Scientist: The target is SsrA-binding protein: MRIVFRYLAMQDIVDFAIETLRQRSPVGSVDDPHPGLYRDSHTVFLNGHVVSDVSAFRRGDQINISNPVPYARKIEIGRMKMKVEPKVYQETALLVAARFGNRAAVKFTFMPVRFGDVAAYAAFSQQIKAGRRHMSDKARQDWLVRQPALEIRAR

The starting design is a 71-residue minibinder: KKKEQIKRLEENWKEFQRQFMEEFKEELQEMIDDGVSGEEIKEAMKDFEEDFKEMEKFFIKVLKELKEEEQ

The two are predicted to dock like this:
């Protein structure tokens, strides 16, 4: 008797989410040294691990999509100096739910992203949360790596 | 089926609302623990209400578009 893995096809949902995130992402001006970096940096996780696709997805697994660019949180909450569209992940969560809600539970959240430019930035930044007079180094670093994210599970 | 999609979108919105409120409660408690002034707390509550209303407007727009596809 052979054991057969029961993979669940979720790639079309992830593809739609990534495309929607890209389409809603600000690109920056012609003067930006890295135009499109945020748009091109949305990263897929399967059970907390960065993956290139979700072909190995099984029922009970968790997919996240987040972004390691340090300013991704500022974009999401509308705190950029330049006028850019906020709520990229928040609105995408609703759009994905509208199209795929029969097959997937989709929500907006924040998650730590401990690699890429945001991790490097968190290691040395002295920035503290607005409204705070003090944060311990650990609390500050943990806060600085919290990035906007989608969470996708099979129904 | 479009009726089931609408139901699932509404369920997703309820979960979003719950999570949004939970996130704000945690933020509020952190502000209190750090001794943030009452005036700054009032401003944060106002910002939270504005953010929620904007997301609600977006949800209504998405829901309306989904219903119109049925027609």
């Amino acid at each position: 008797m052979r054991i057969v893995f029961r993979y669940l096809a979720m790639q079309d949902i992830v593809d739609f989410a990534i495309e929607t995130l890209r389409q809603r992402s600000p690109v920056g001006s012609v003067d930006d040294p890295h135009p499109g970096l945020y748009r091109d940096s949305h990263t897929v996780f399967l059970n907390g691990h960065v993956v290139s696709d979700v072909s190995a997805f099984r029922r009970g697994d968790q997919i996240n999509i987040s972004n390691p660019v340090p300013y991704a949180r500022k974009i999401e909450i509308g705190r950029m100096k330049m006028k850019v569209e906020p709520k990229v992940y928040q609105e995408t969560a609703l759009l994905v739910a509208a199209r795929f809600g029969n097959r997937a539970a989709v929500k907006f959240t924040f998650m730590p992203v401990r690699f890429g430019d945001v991790a490097a930035y968190a290691a040395f930044s002295q920035q503290i949360k607005a409204g705070r007079r003090h944060m311990s180094d650990k609390a500050r670093q943990d806060w600085l790596v919290r990035q906007p994210a989608l969470e996708i599970r099979a129904r | 089926k479009k009726k089931e999609q609408i139901k699932r979108l509404e369920e997703n919105w309820k979960e979003f609302q719950r999570q949004f409120m939970e996130e704000f409660k945690e933020e509020l408690q952190e502000m209190i623990d750090d001794g943030v002034s009452g005036e700054e707390i009032k401003e944060a509550m106002k910002d939270f209400e504005e953010d929620f209303k904007e997301m609600e407007k977006f949800f209504i727009k998405v829901l309306k578009e989904l219903k119109e596809e049925e027609q």

Where does it sit?

Colleague: Its two helices cover the target's Leu94, Ala97, Ala98, Phe108 and Phe110, with salt bridges to the target's Lys87, Lys129 and Arg132. All structures and outcomes here are computed predictions, unverified by experiment.

Scientist: Would methionine in place of Leu9, which rests on the target's Ala97 and Ala98, and glutamine in place of Val36, a loop residue grazing its Gly131, tighten or loosen the grip?

Colleague: Loosen it, by prediction. No reliable pose emerges to show which mutation is responsible. The starting design remains our template, the one we mutate until something beats it.

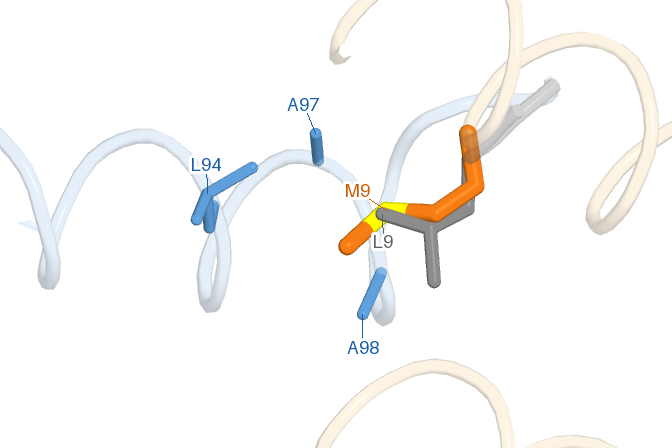
Methionine (orange) in place of Leu9 (gray), near the target's Leu94, Ala97 and Ala98 (blue). These views use one predicted model apiece and draw its polar contacts as dashes; the text follows the consensus of the predictions, so the two can differ.

Scientist: In the first helix, Glu30 forms salt bridges with the target's Lys129 and Arg132. Is binding impaired by phenylalanine in its place?

Colleague: Not at all; predicted binding is enhanced, and this becomes the template. The ring lies against the target's Met135 and Trp143, suggesting that covering this nonpolar patch outweighs the salt bridges. The binder's Glu23 also gains the target's Arg73, and Phe59 reaches the target's Leu94.

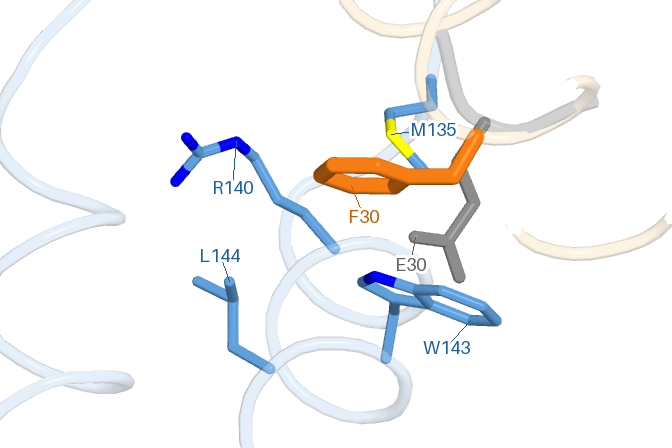
Phenylalanine in place of Glu30 near the target's Met135 and Trp143, with the old binder laid onto the new pose.

Scientist: Does tryptophan in place of Phe30, on that same patch, make a better or a worse binder?

Colleague: A far worse binder is predicted, with no dependable pose. Perhaps the double ring is too bulky. Phe30 stays.

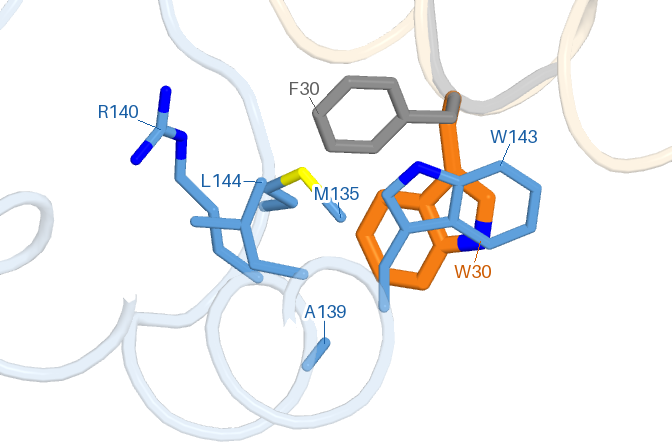
Tryptophan in place of Phe30, laid onto the earlier pose near the target's Met135 and Trp143.

Scientist: In the second helix, Asp51 pairs with the target's Lys87. Tell me whether histidine in its place affects binding.

Colleague: It seems to: predicted binding improves greatly, so we keep it. His51 still touches the target's Lys87, reaches its Ile77 and hydrogen-bonds to its Gln90. A ring that both packs and hydrogen-bonds probably suits this mixed surface. The binder's Phe30 and Asp47 also gain the target's Arg140 and Arg79, respectively.

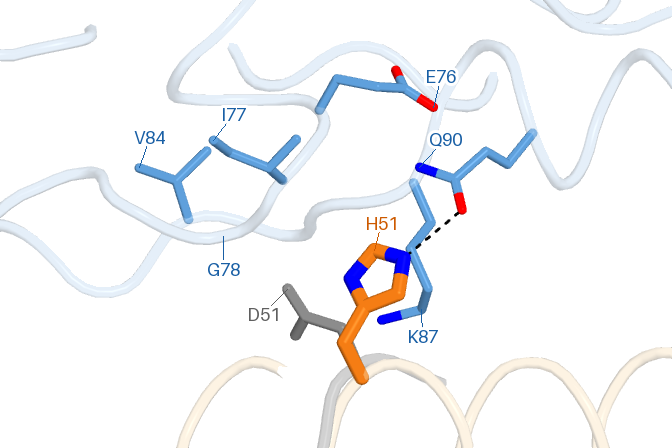
Histidine in place of Asp51, near the target's Ile77, Lys87 and Gln90.

Scientist: Our Gln5 hydrogen-bonds to the target's Ala98 backbone, and our Phe58 sits against its Arg24, Glu91, Leu94 and Leu95. Would methionine in place of Gln5 and glutamate in place of Phe58 tighten or loosen the grip?

Colleague: Loosen it sharply, in the model, leaving no trustworthy pose, so both are dropped. A carboxylate beside those leucines and Glu91 is plausibly costly, but this step doesn't separate the mutations.

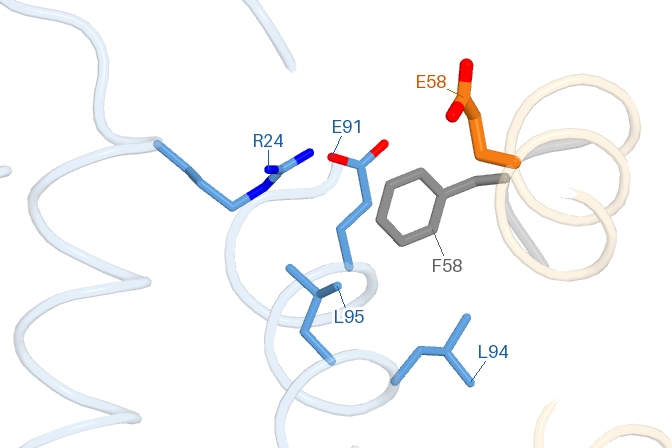
Glutamate in place of Phe58, laid onto the earlier pose near the target's Glu91, Leu94 and Leu95.

Scientist: Is binding impaired by tyrosine in place of Arg8, beside the target's Arg155, and threonine in place of Asn12, which hydrogen-bonds to its Val106 backbone?

Colleague: No, it's predicted to be enhanced, and both join the template. Tyr8 lies along the target's Gly101, Asn102 and Arg155. Thr12 keeps the hydrogen bond and nestles against the target's Ala93, Leu94 and Ala97. Less charge repulsion and extra packing may both contribute.

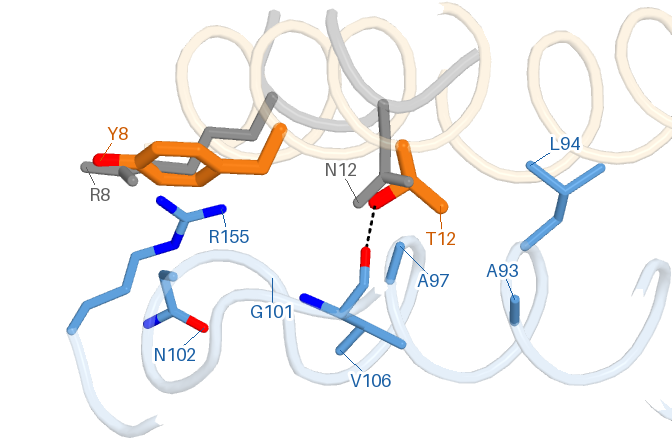
Tyrosine in place of Arg8 and threonine in place of Asn12, near the target's Ala97, Val106 and Arg155.

Scientist: Our Glu15 leans on the target's Lys107, while our Val36 has no lasting contact. Does serine in place of each make a better or a worse binder?

Colleague: A better binder, by prediction, so both carry forward. Ser15 only brushes the target's Lys107, and Ser36 its Arg132, so the contacts don't explain the gain.

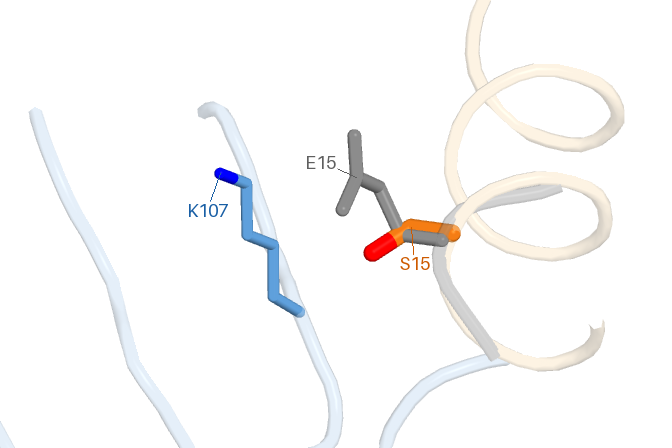
Serine in place of Glu15, near the target's Lys107.

Scientist: Our Phe16 touches the target's Gln90 and Phe108, our Phe20 has no steady partner, and our Glu23 pairs with its Arg73 and Arg146. Tell me whether leucine in place of Phe16, methionine in place of Phe20 and aspartate in place of Glu23 affect binding.

Colleague: They seem to: modelled binding improves, and the template takes all three. Leu16 keeps the old partners and adds the target's Leu94, which our Thr12 releases. Met20 reaches the target's Gln90, and Asp23 retains the salt bridges. The nonaromatic side chains may fit more closely, though no single mutation can be credited.

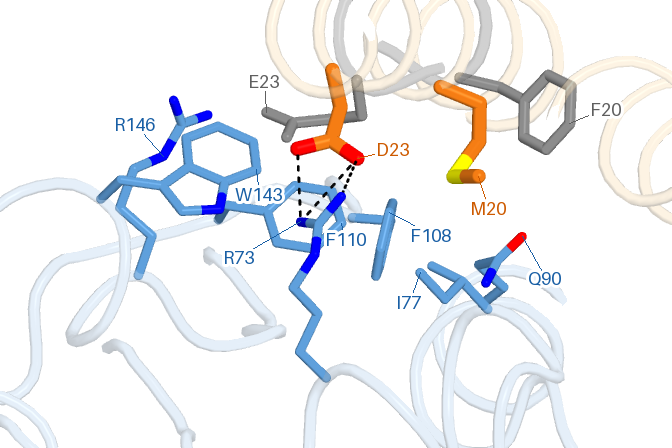
Aspartate in place of Glu23 and methionine in place of Phe20, near the target's Arg73, Gln90 and Arg146.

Scientist: Would glutamate in place of both Met20, on the target's Gln90, and Asp33, against its His134 and Met135, tighten or loosen the grip?

Colleague: Neither, the model suggests, so the template stands. The contacts persist. The hydrogen bond to His134 joins backbone to backbone, which probably makes the side chain at 33 less important.

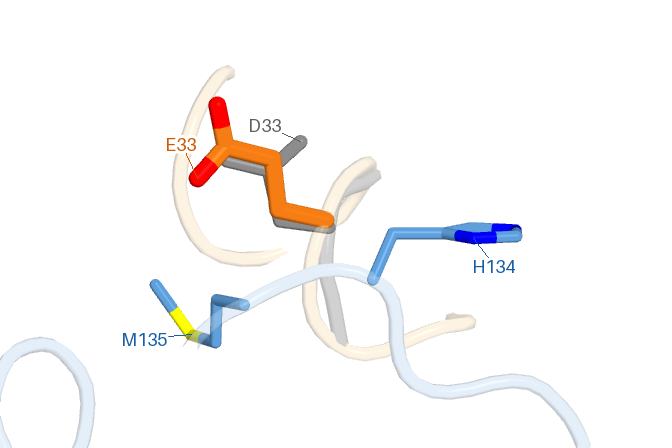
Glutamate in place of Asp33, near the target's His134 and Met135.

Scientist: Is binding impaired by phenylalanine in place of Trp13, on the target's Leu94, and glutamate in place of Gln19, along its strand from Phe108 to Phe110?

Colleague: No, predicted binding is preserved, though neither is adopted. Phe13 still covers Leu94, and Glu19 keeps a hydrogen bond to the target's Thr109 while losing Phe110. Similar shapes apparently do similar jobs.

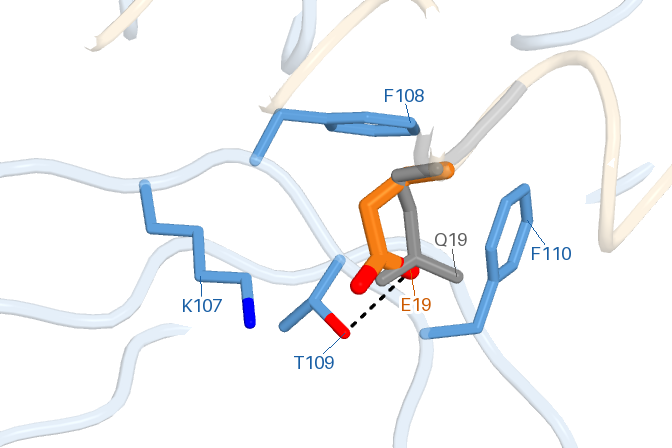
Glutamate in place of Gln19, near the target's Phe108, Thr109 and Phe110.

Scientist: Our Glu26 touches the target's Trp143 and pairs with its Arg146; our Leu66 skims its Ala98. Do arginine in place of Glu26 and isoleucine in place of Leu66 make a better or a worse binder?

Colleague: Neither; it's predicted to stay comparable, and the template holds. Arg26 lies against both old partners despite facing a like charge, and Ile66 settles onto Ala98. Either the salt bridge matters little or the mutations offset each other.

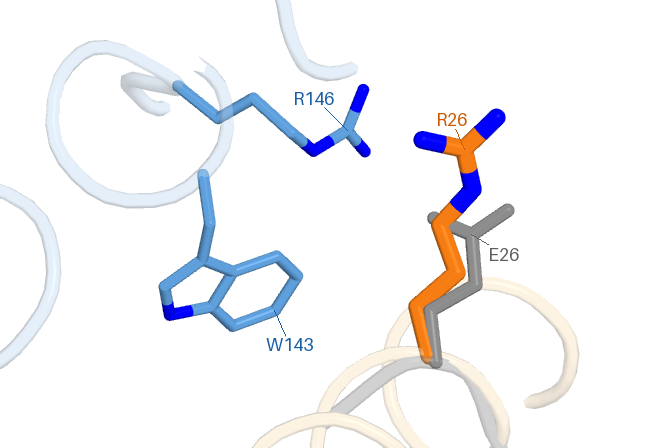
Arginine in place of Glu26, near the target's Trp143 and Arg146.

Scientist: Tell me whether binding is affected by asparagine in place of Tyr8, against the target's Gly101, Asn102 and Arg155, and tryptophan in place of Glu40, which lacks a regular contact.

Colleague: It doesn't appear to be, in the model, so neither is kept. Asn8 hydrogen-bonds to those same residues, perhaps compensating for the lost ring. Trp40 finds no steady partner.

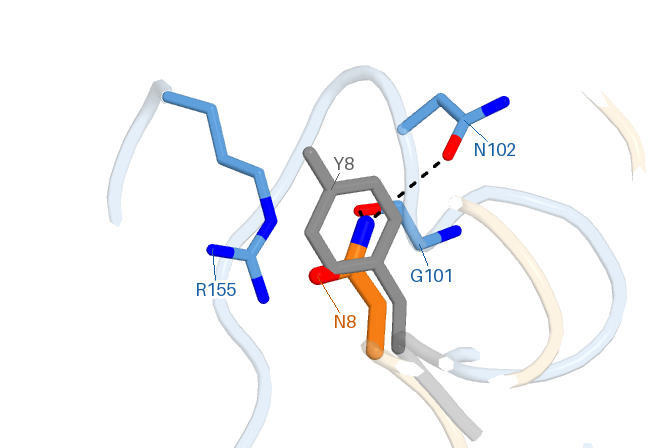
Asparagine in place of Tyr8, near the target's Gly101, Asn102 and Arg155.

Scientist: Would methionine in place of Glu54, which pairs with the target's Lys87, tighten or loosen the grip?

Colleague: Neither is expected, so Glu54 stays. Met54 rests on the target's Pro86, while our His51 trades its hydrogen bond to the target's Gln90 for one to its Ile77 backbone. These exchanges may cancel.

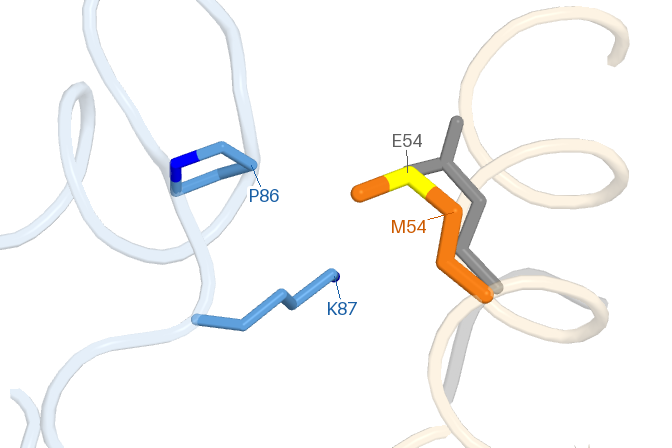
Methionine in place of Glu54, near the target's Pro86 and Lys87.

Scientist: Is binding impaired by tyrosine in place of Phe48, which makes no consistent target contact?

Colleague: No, computed binding is preserved, probably because tyrosine makes none either. The template is unchanged.

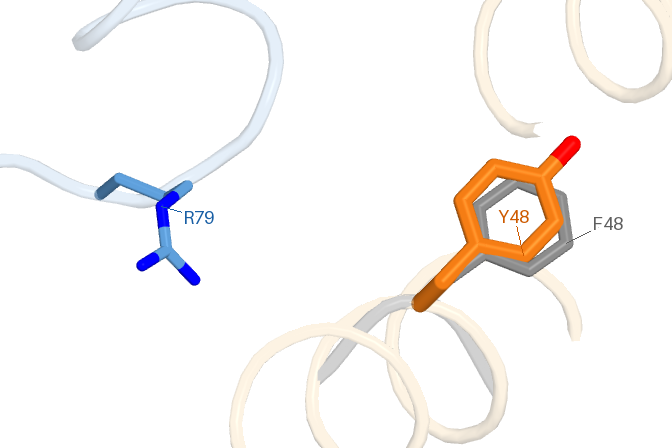
Tyrosine in place of Phe48, near the target's Arg79.

Scientist: Does histidine in place of Phe30, against the target's Met135, Arg140 and Trp143, make a better or a worse binder?

Colleague: Neither; the prediction is comparable, and Phe30 remains. His30 holds only Trp143, and our Asp33 loses its backbone hydrogen bond. A single ring against Trp143 may be enough.

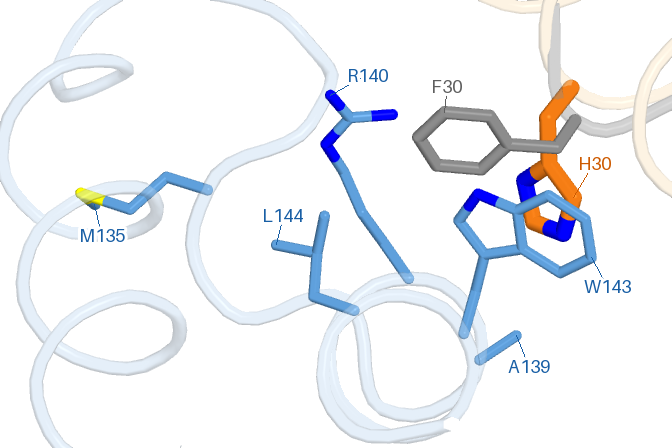
Histidine in place of Phe30, near the target's Met135, Arg140 and Trp143.

Scientist: Tell me whether aspartate in place of Ser15, which grazes the target's Lys107, affects binding.

Colleague: It isn't predicted to, so Ser15 stays. Aspartate also only brushes the lysine, presumably too lightly for its charge to help.

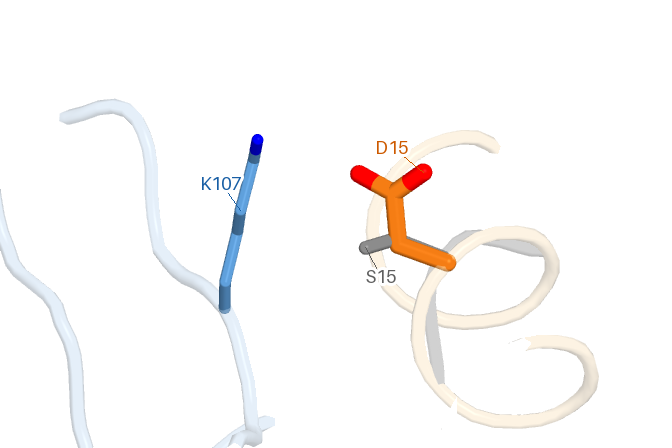
Aspartate in place of Ser15, near the target's Lys107.

Scientist: Which design comes out best?

Colleague: The current template, predicted to bind far better than the start, with a confidently modelled interface: KKKEQIKYLEETWKSLQRQMMEDFKEELQFMIDDGSSGEEIKEAMKDFEEHFKEMEKFFIKVLKELKEEEQ

It carries Tyr8, Thr12, Ser15, Leu16, Met20, Asp23, Phe30, Ser36 and His51.

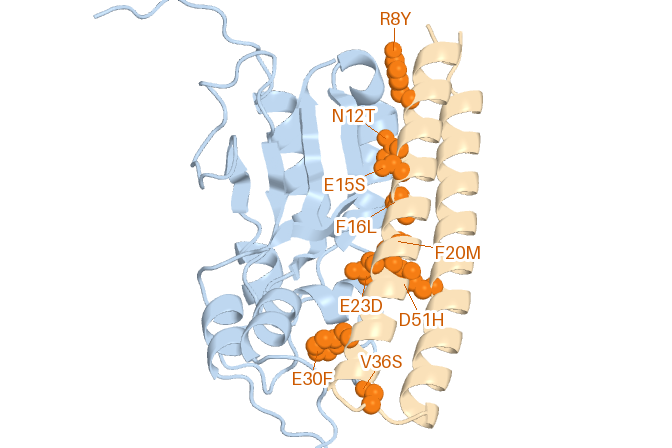
The final complex, with the target pale blue, the binder pale orange and the mutated side chains as orange spheres.

Scientist: So what does this target want from a binder?

Colleague: The predictions favor a single ring at binder position 30, against the target's Trp143, and histidine at 51, among its Ile77, Lys87 and Gln90. Those gains come from lone mutations. Less directly, they favor nonpolar side chains at 9, 13, 16 and 58 around the target's Leu94, an uncharged residue at 8 beside its Arg155, a small hydrogen-bonding one at 12, and an acid at 23 facing its Arg73 and Arg146. Binder positions 26, 33, 40, 48 and 54 tolerate the mutations tried.

They argue against tryptophan at 30. They also disfavor glutamate at 58 together with methionine at 5, and methionine at 9 together with glutamine at 36, both of which alter residues on the target's nonpolar helical patch.